Client: The target is a recombinase family protein from Alphaproteobacteria.

Its sequence: MSGSGKAVGFYWTLPVPWVGFTQLPKDVDDAANSSLTIRYQRDLIRRYAKDHRLVLVHEAAYLEIEPDRGSEHVRDALRKVGQVCHAHHAVLLIVDFSEVQGWRSHHSLLDWARSGGVDVRLIYPDPITMEGKSFDPHQHFSDWRQRQQEWSDGKAGRAEASRAEATRLRGAGLSFVAISKHLNANGLPSLTGKPWTPDNLRKLLSKEADGE

The starting minibinder: RELSAAEHYQELVKARRSGENEEAFEEKVRKAAEDLIDQLREKIKNGESAASIFSFSFEASMFLKSLQWLSLSVSEEVEKFEDELLEVLEEAES

Modelled complex:
Amino acid sequence: MSGSGKAVGFYWTLPVPWVGFTQLPKDVDDAANSSLTIRYQRDLIRRYAKDHRLVLVHEAAYLEIEPDRGSEHVRDALRKVGQVCHAHHAVLLIVDFSEVQGWRSHHSLLDWARSGGVDVRLIYPDPITMEGKSFDPHQHFSDWRQRQQEWSDGKAGRAEASRAEATRLRGAGLSFVAISKHLNANGLPSLTGKPWTPDNLRKLLSKEADGE
Amino acid sequence: RELSAAEHYQELVKARRSGENEEAFEEKVRKAAEDLIDQLREKIKNGESAASIFSFSFEASMFLKSLQWLSLSVSEEVEKFEDELLEVLEEAES
Repeated sequence: MSGSGKAVGFYWTLPVPWVGFTQLPKDVDDAANSSLTIRYQRDLIRRYAKDHRLVLVHEAAYLEIEPDRGSEHVRDALRKVGQVCHAHHAVLLIVDFSEVQGWRSHHSLLDWARSGGVDVRLIYPDPITMEGKSFDPHQHFSDWRQRQQEWSDGKAGRAEASRAEATRLRGAGLSFVAISKHLNANGLPSLTGKPWTPDNLRKLLSKEADGE
Repeated sequence: RELSAAEHYQELVKARRSGENEEAFEEKVRKAAEDLIDQLREKIKNGESAASIFSFSFEASMFLKSLQWLSLSVSEEVEKFEDELLEVLEEAES
């Protein structure tokens, strides 16, 4: 058997705010159980390392800050795994999702990878079997785009629902504190999905009164 | 106490991490979906506003559609619950 090199895996995904998926466990296996996107990357990269006789000495999972794009924030996570790569003389393995869905391009990640500071190998996102079923990254991210668009398109309707309920309760004499508690308890969050506060609720209802 | 769609999703994430087999996980998904539909029925029965009904049903629908990002094994069953959610809303409108 020939000798083996060393590798580090870096896995990343976008948040899913409409189900509250905005945090990711640091442990990679816990992260993979929280996200099929992370699990896909982990399984593909582990298979790649095995097939190329690379010892996978470290793995890291990263969650972006916005649901629709990569960010410069990734550079802090990449600096950390780059330090591990240098310490072990390891190649960094990253799946390049732009190969199946152009909107999944991560310009900051790709620019960092091209900088030449670390030996990076960009991996084609092949379909794989997971949980006894075929996982097709093209279909997965096409579905993701559609759901993100539905959530975005629904903002006006959610805002109107919250405004209508707040107006009804204000007309019934409830305080802004009571109204904010009611909206939060009954699944009527603000347009951004954050809980209502008395201050942001008062601002919403003040604008309505001005615009008669 | 009643769990929101996001809280149900987090409980399913915990269940997935505990290493339950796929059948046990699917049963937890079924129970979460049934709970959200039951909550919607109760909101309608109690005469909650159209705004409250709309917001709750939208979040439940997005929850159901998002389960495919947690497990591949539940996708067909999710379609059944999405249809049930719509039936409940249609009955409320008639």

Consultant: All the structures and outcomes I describe are computed predictions, and none is a measurement.

Client: What happens in the first round, with Y9E in the binder?

Consultant: It is predicted to destabilize the complex. Y9, in helix 1, rests against the target's V19, while the glutamate variant cannot be placed reliably on the target. A charged group is probably a poor partner for that nonpolar valine. The starting design remains the template, our best so far.

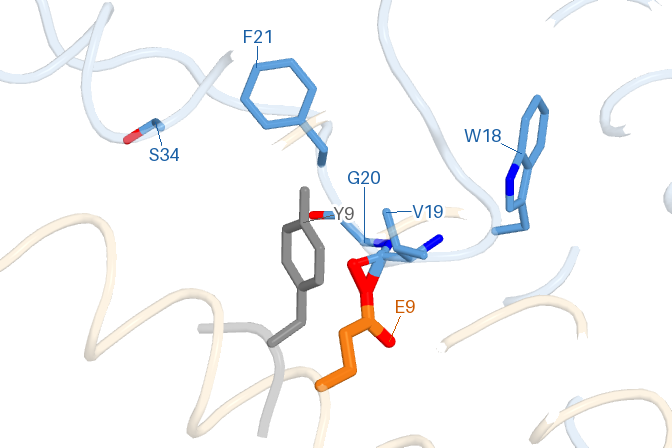
Y9E is shown with the old side chain in gray, the new one in orange, and target residues W18, V19, G20, F21 and S34 in blue. Only one of the repeated predictions is pictured each time, with dashes for its possible hydrogen bonds; the description keeps to bonds found in a majority of the models.

Client: And R16E, in the same helix?

Consultant: That is a predicted loss, so R16 stays. The arginine forms a salt bridge with the target's E131, though it also lies near the target's positive R39. With glutamate, no convincing binding arrangement emerges. Reversing the charge may turn the attraction to E131 into repulsion.

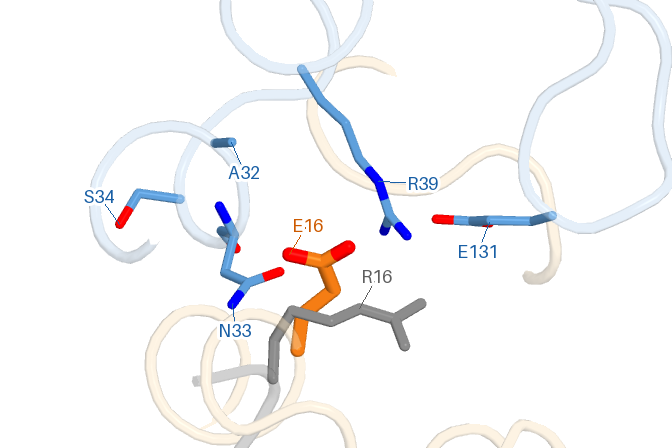
R16E is overlaid on the earlier design's pose, near target residues N33, S34, R39 and E131.

Client: What about S49T?

Consultant: This change is predicted to stabilize the complex, and it enters the template. S49, in a loop, hydrogen bonds to the target's E165, whereas threonine has no lasting partner. The binder also loses contacts with target residues N33, G157 and R158, so the contacts do not explain the gain.

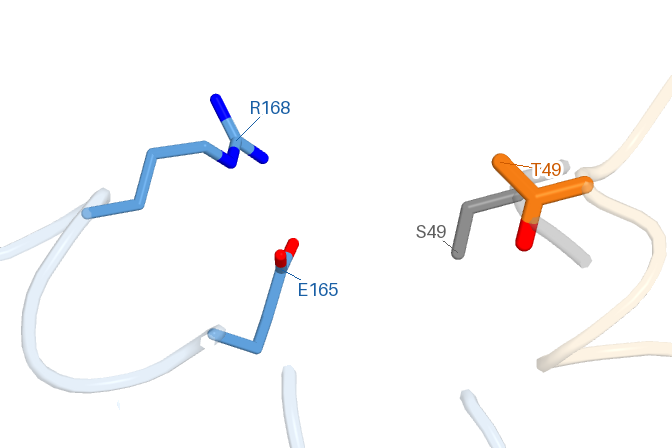
S49T appears beside target residues E165 and R168.

Client: How does L72E fare?

Consultant: It brings a large predicted loss and is dropped. This loop leucine nestles among the target's L36, M130, K133 and F135, with a backbone hydrogen bond to E131. The glutamate variant has no dependable placement, plausibly because burying a charge in that largely greasy patch is costly.

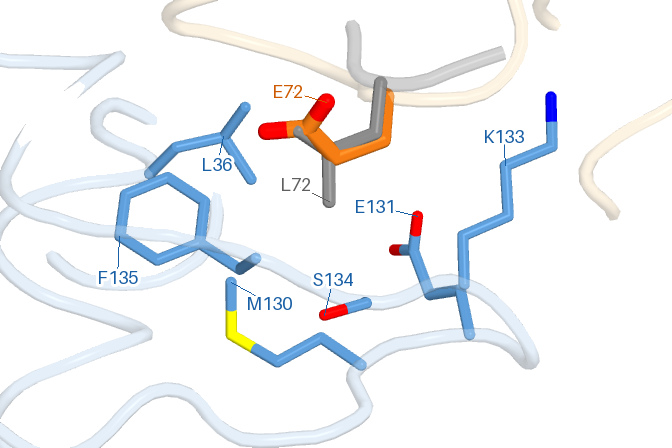
L72E is shown among target residues L36, M130, E131, K133 and F135.

Client: What does S55M do in helix 3?

Consultant: It is predicted to destabilize the complex, so serine stays. S55 only grazes the target's G187 and L188, while methionine settles against L188. Why the closer contact fails to help is unclear.

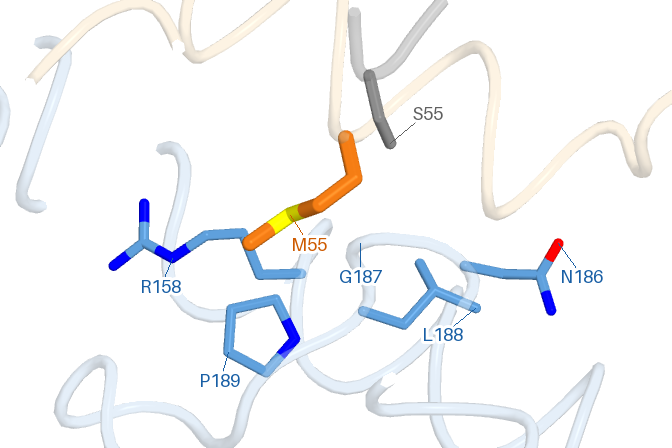
S55M is drawn with target residues R158, G187, L188 and P189.

Client: And E48A, in the loop before that helix?

Consultant: A predicted gain, and the template now carries it alongside S49T. E48 brushes the target's N186, and alanine makes no consistent contact. Elsewhere, binder F58 regains the target's R158, while binder Q68 loses the target's D143. The benefit may be indirect.

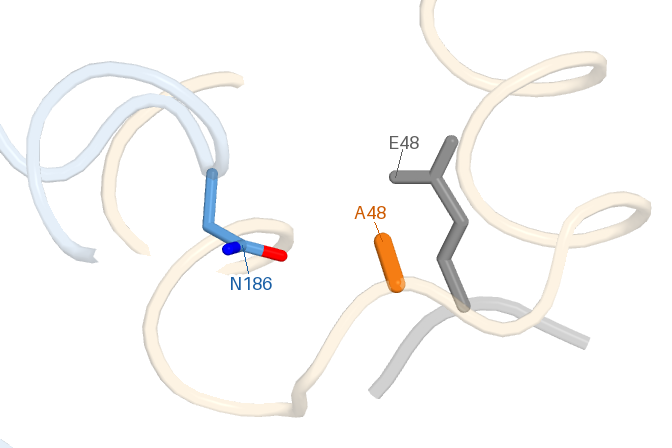
E48A appears next to target residue N186.

Client: What if position 55 takes a tyrosine, S55Y?

Consultant: Predicted stability is essentially unchanged, and the template keeps serine. Tyrosine leans on the target's R158 and L188, which serine only skims, but binder F58 loses its contact with R158. As with methionine, extra bulk here brings no advantage.

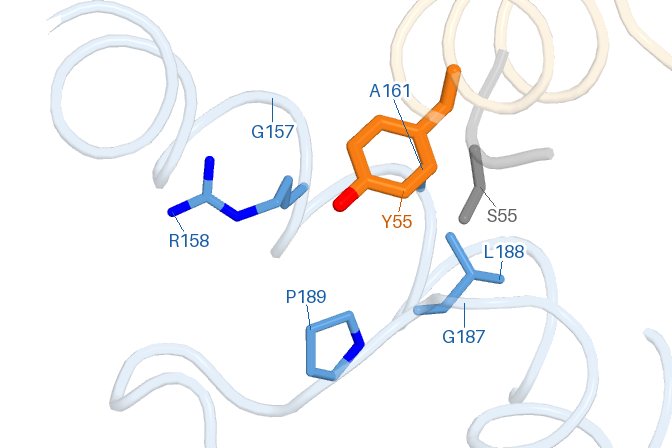
S55Y is shown with target residues including R158, A161 and L188.

Client: How about W69F, further along helix 3?

Consultant: The change is predicted to stabilize the complex and is carried forward. Phenylalanine keeps tryptophan's contacts with the target's V16, W144 and R147, plus the hydrogen bond between its backbone and that of target L36. It gives up the target's H140 and D143, and binder Q68 now lies against D143. The smaller ring may fit more comfortably while leaving room for its neighbor.

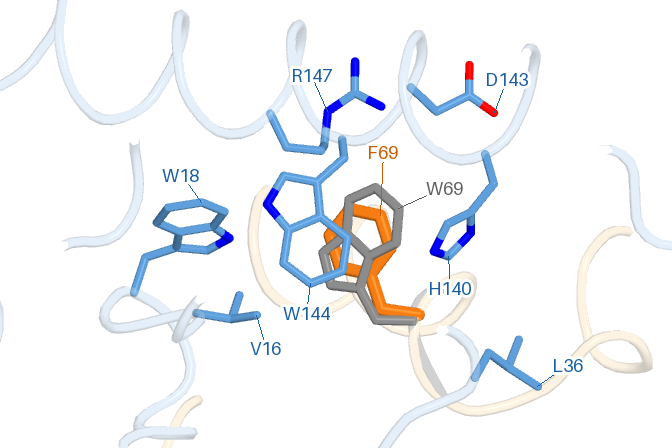
W69F sits among target residues V16, L36, H140, D143, W144 and R147.

Client: What comes of S52A?

Consultant: Neither a gain nor a loss is predicted, so the template stands. S52, in helix 3, lightly touches the target's N186 and G187, and alanine has no regular partner. The hydroxyl seems to contribute little.

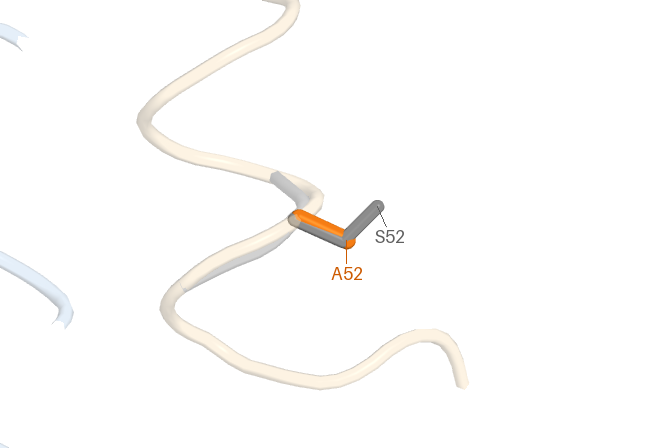
S52A is shown with the old binder overlaid on the new pose.

Client: And K65L?

Consultant: This is predicted to destabilize the complex sharply, and it is set aside. K65, in helix 3, lies along the target's R147 and forms a salt bridge with the target's E150. Leucine still touches R147 and removes the positive charge beside it, but cannot pair with E150. That suggests the salt bridge outweighs any repulsion.

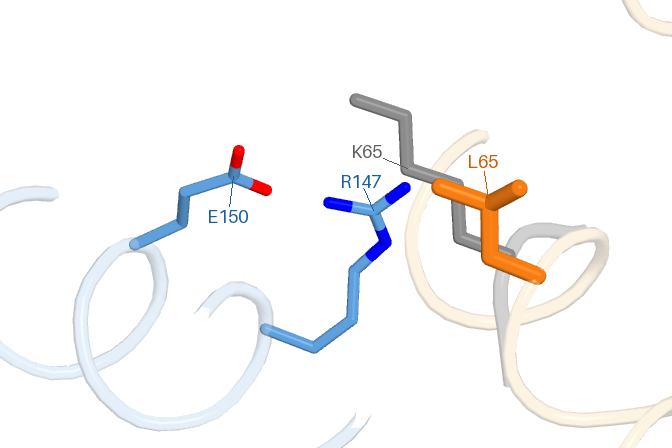
K65L is drawn beside target residues R147 and E150.

Client: Back in helix 1, what does R16A do?

Consultant: The predicted loss is large, so arginine stays. In this template R16 rests on the target's N33, still near R39 but without the earlier salt bridge. Alanine hardly reaches N33, and binder A6, Q10 and V13 lose contacts with target V19, G20 and S34, respectively. New contacts form further along the binder but apparently cannot compensate. The arginine may help seat helix 1.

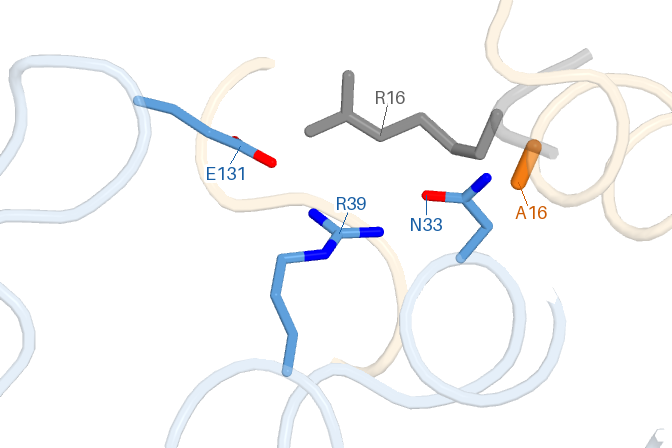
R16A appears with target residues N33, R39 and E131.

Client: What about M62P?

Consultant: It is predicted to destabilize the complex severely and is discarded. M62 fits against the target's W18, R147 and W151, while the proline variant finds no credible docking position. Proline removes a flexible nonpolar side chain and lacks the backbone hydrogen bond donor a helix needs, so it may also distort helix 3.

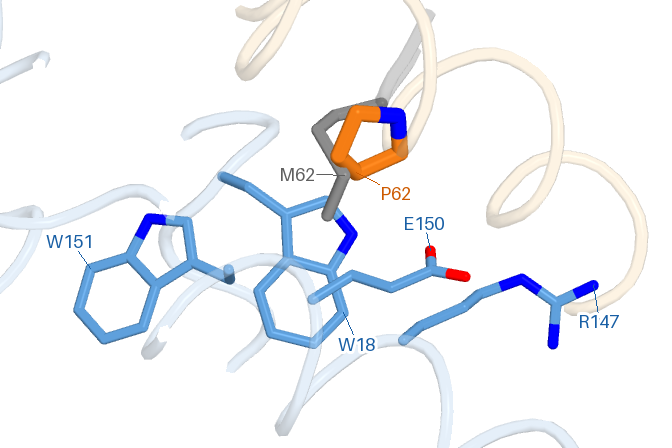
M62P is shown near target residues W18, R147, E150 and W151.

Client: How does the round with L70D go?

Consultant: It ends in a large predicted loss, leaving the template as it is. L70, in helix 3, presses against the target's S34. With aspartate, the binder's position becomes uncertain. The short, charged side chain probably cannot provide the same snug cover.

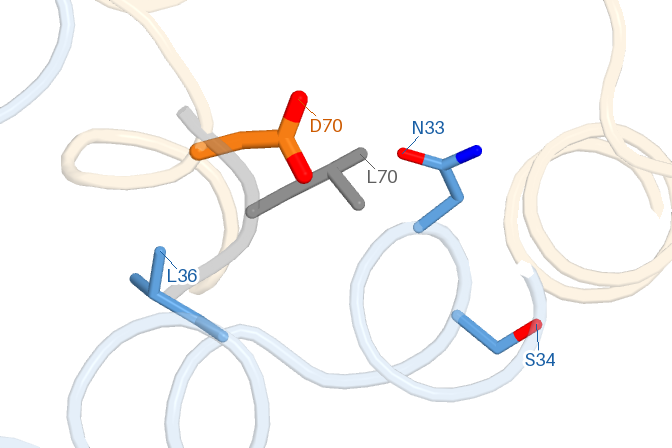
L70D is drawn with target residues N33, S34 and L36.

Client: And Y9W?

Consultant: A loss is predicted, so tyrosine stays. Tryptophan still meets the target's V19, but binder A6 loses that valine, and binder Q10 loses its hydrogen bonds to the backbone of target V19 and G20. Contacts appear elsewhere, with target A161, N186 and L188. The larger ring may nudge helix 1 out of place.

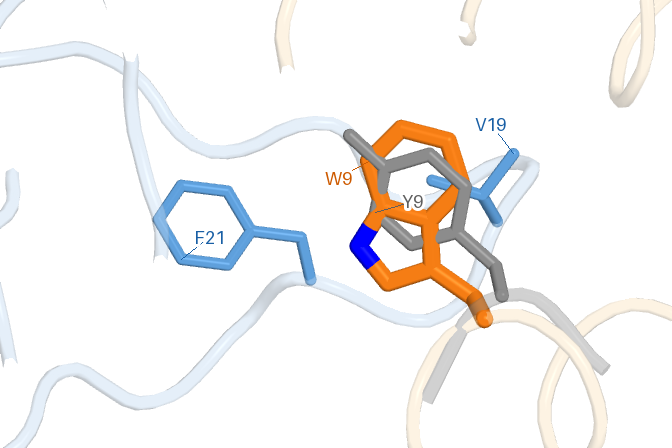
Y9W appears beside target residues V19 and F21.

Client: What does L70M give?

Consultant: It is predicted to destabilize the complex strongly, and leucine is retained. Where leucine sits firmly on the target's S34, methionine only skims N33, S34 and L36, although binder L72 gains contact with target F135. Taken with aspartate, this suggests that leucine's particular shape matters, and being nonpolar is not enough.

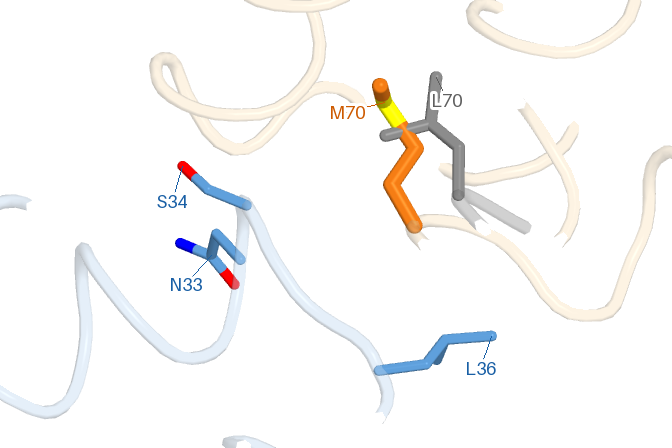
L70M is shown near target residues N33, S34 and L36.

Client: And N46E, in helix 2?

Consultant: That is a predicted gain, and it joins the template. Neither asparagine nor glutamate holds a contact with the target. Binder Q68, however, gains hydrogen bonds to the target's D143 and R147. These may account for the benefit, though how position 46 influences them is unclear.

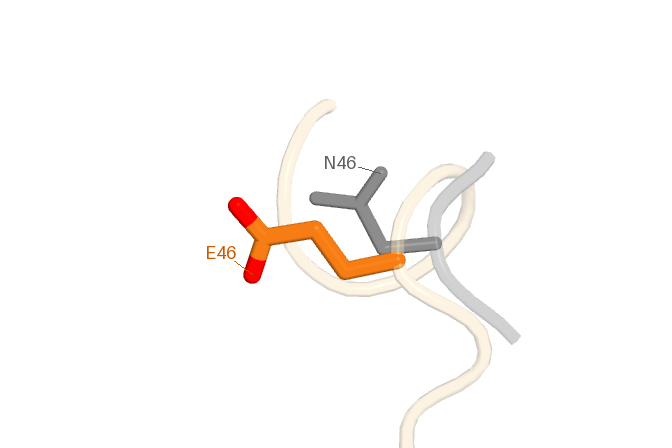
N46E is shown with no target residue close enough to draw.

Client: Which design comes out best overall?

Consultant: The one combining N46E, E48A, S49T and W69F. It shows a large predicted gain over the start, and its interface is modelled with confidence.

Its sequence: RELSAAEHYQELVKARRSGENEEAFEEKVRKAAEDLIDQLREKIKEGATAASIFSFSFEASMFLKSLQFLSLSVSEEVEKFEDELLEVLEEAES

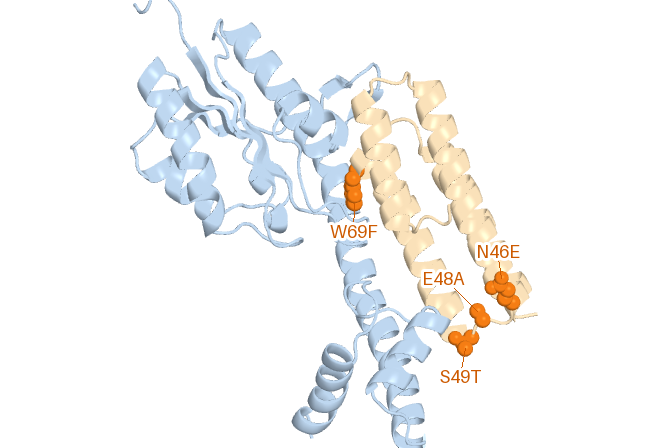
The whole final complex shows the target in pale blue and the binder in pale orange, with side chains that differ from the start as orange spheres.

Client: So what does this target want from a binder?

Consultant: The predictions favor a helix 3 that lays nonpolar side chains against the target's tryptophans: F58 on W151, M62 on W18 and W151, and F69 on W144, with phenylalanine preferred to tryptophan at 69. Polar binder residues accompany them. K65 supplies a positive charge for target E150, S66 hydrogen bonds to target W18, and Q68 to target D143 and R147.

They also favor leucine at binder position 70, against target S34, and at 72, against target L36, M130 and K133. In helix 1, they favor tyrosine at 9 over target V19 and arginine at 16 by target N33, with Q10 bonding to the target's backbone.

They argue against acidic residues at binder positions 9, 16, 70 and 72, proline at 62, and trading away R16 or K65. Even the conservative Y9W and L70M are predicted losses, and added bulk at 55 does not help. Glutamate at 46, alanine at 48 and threonine at 49 are favored without lasting target contacts, so positions outside the interface deserve attention too.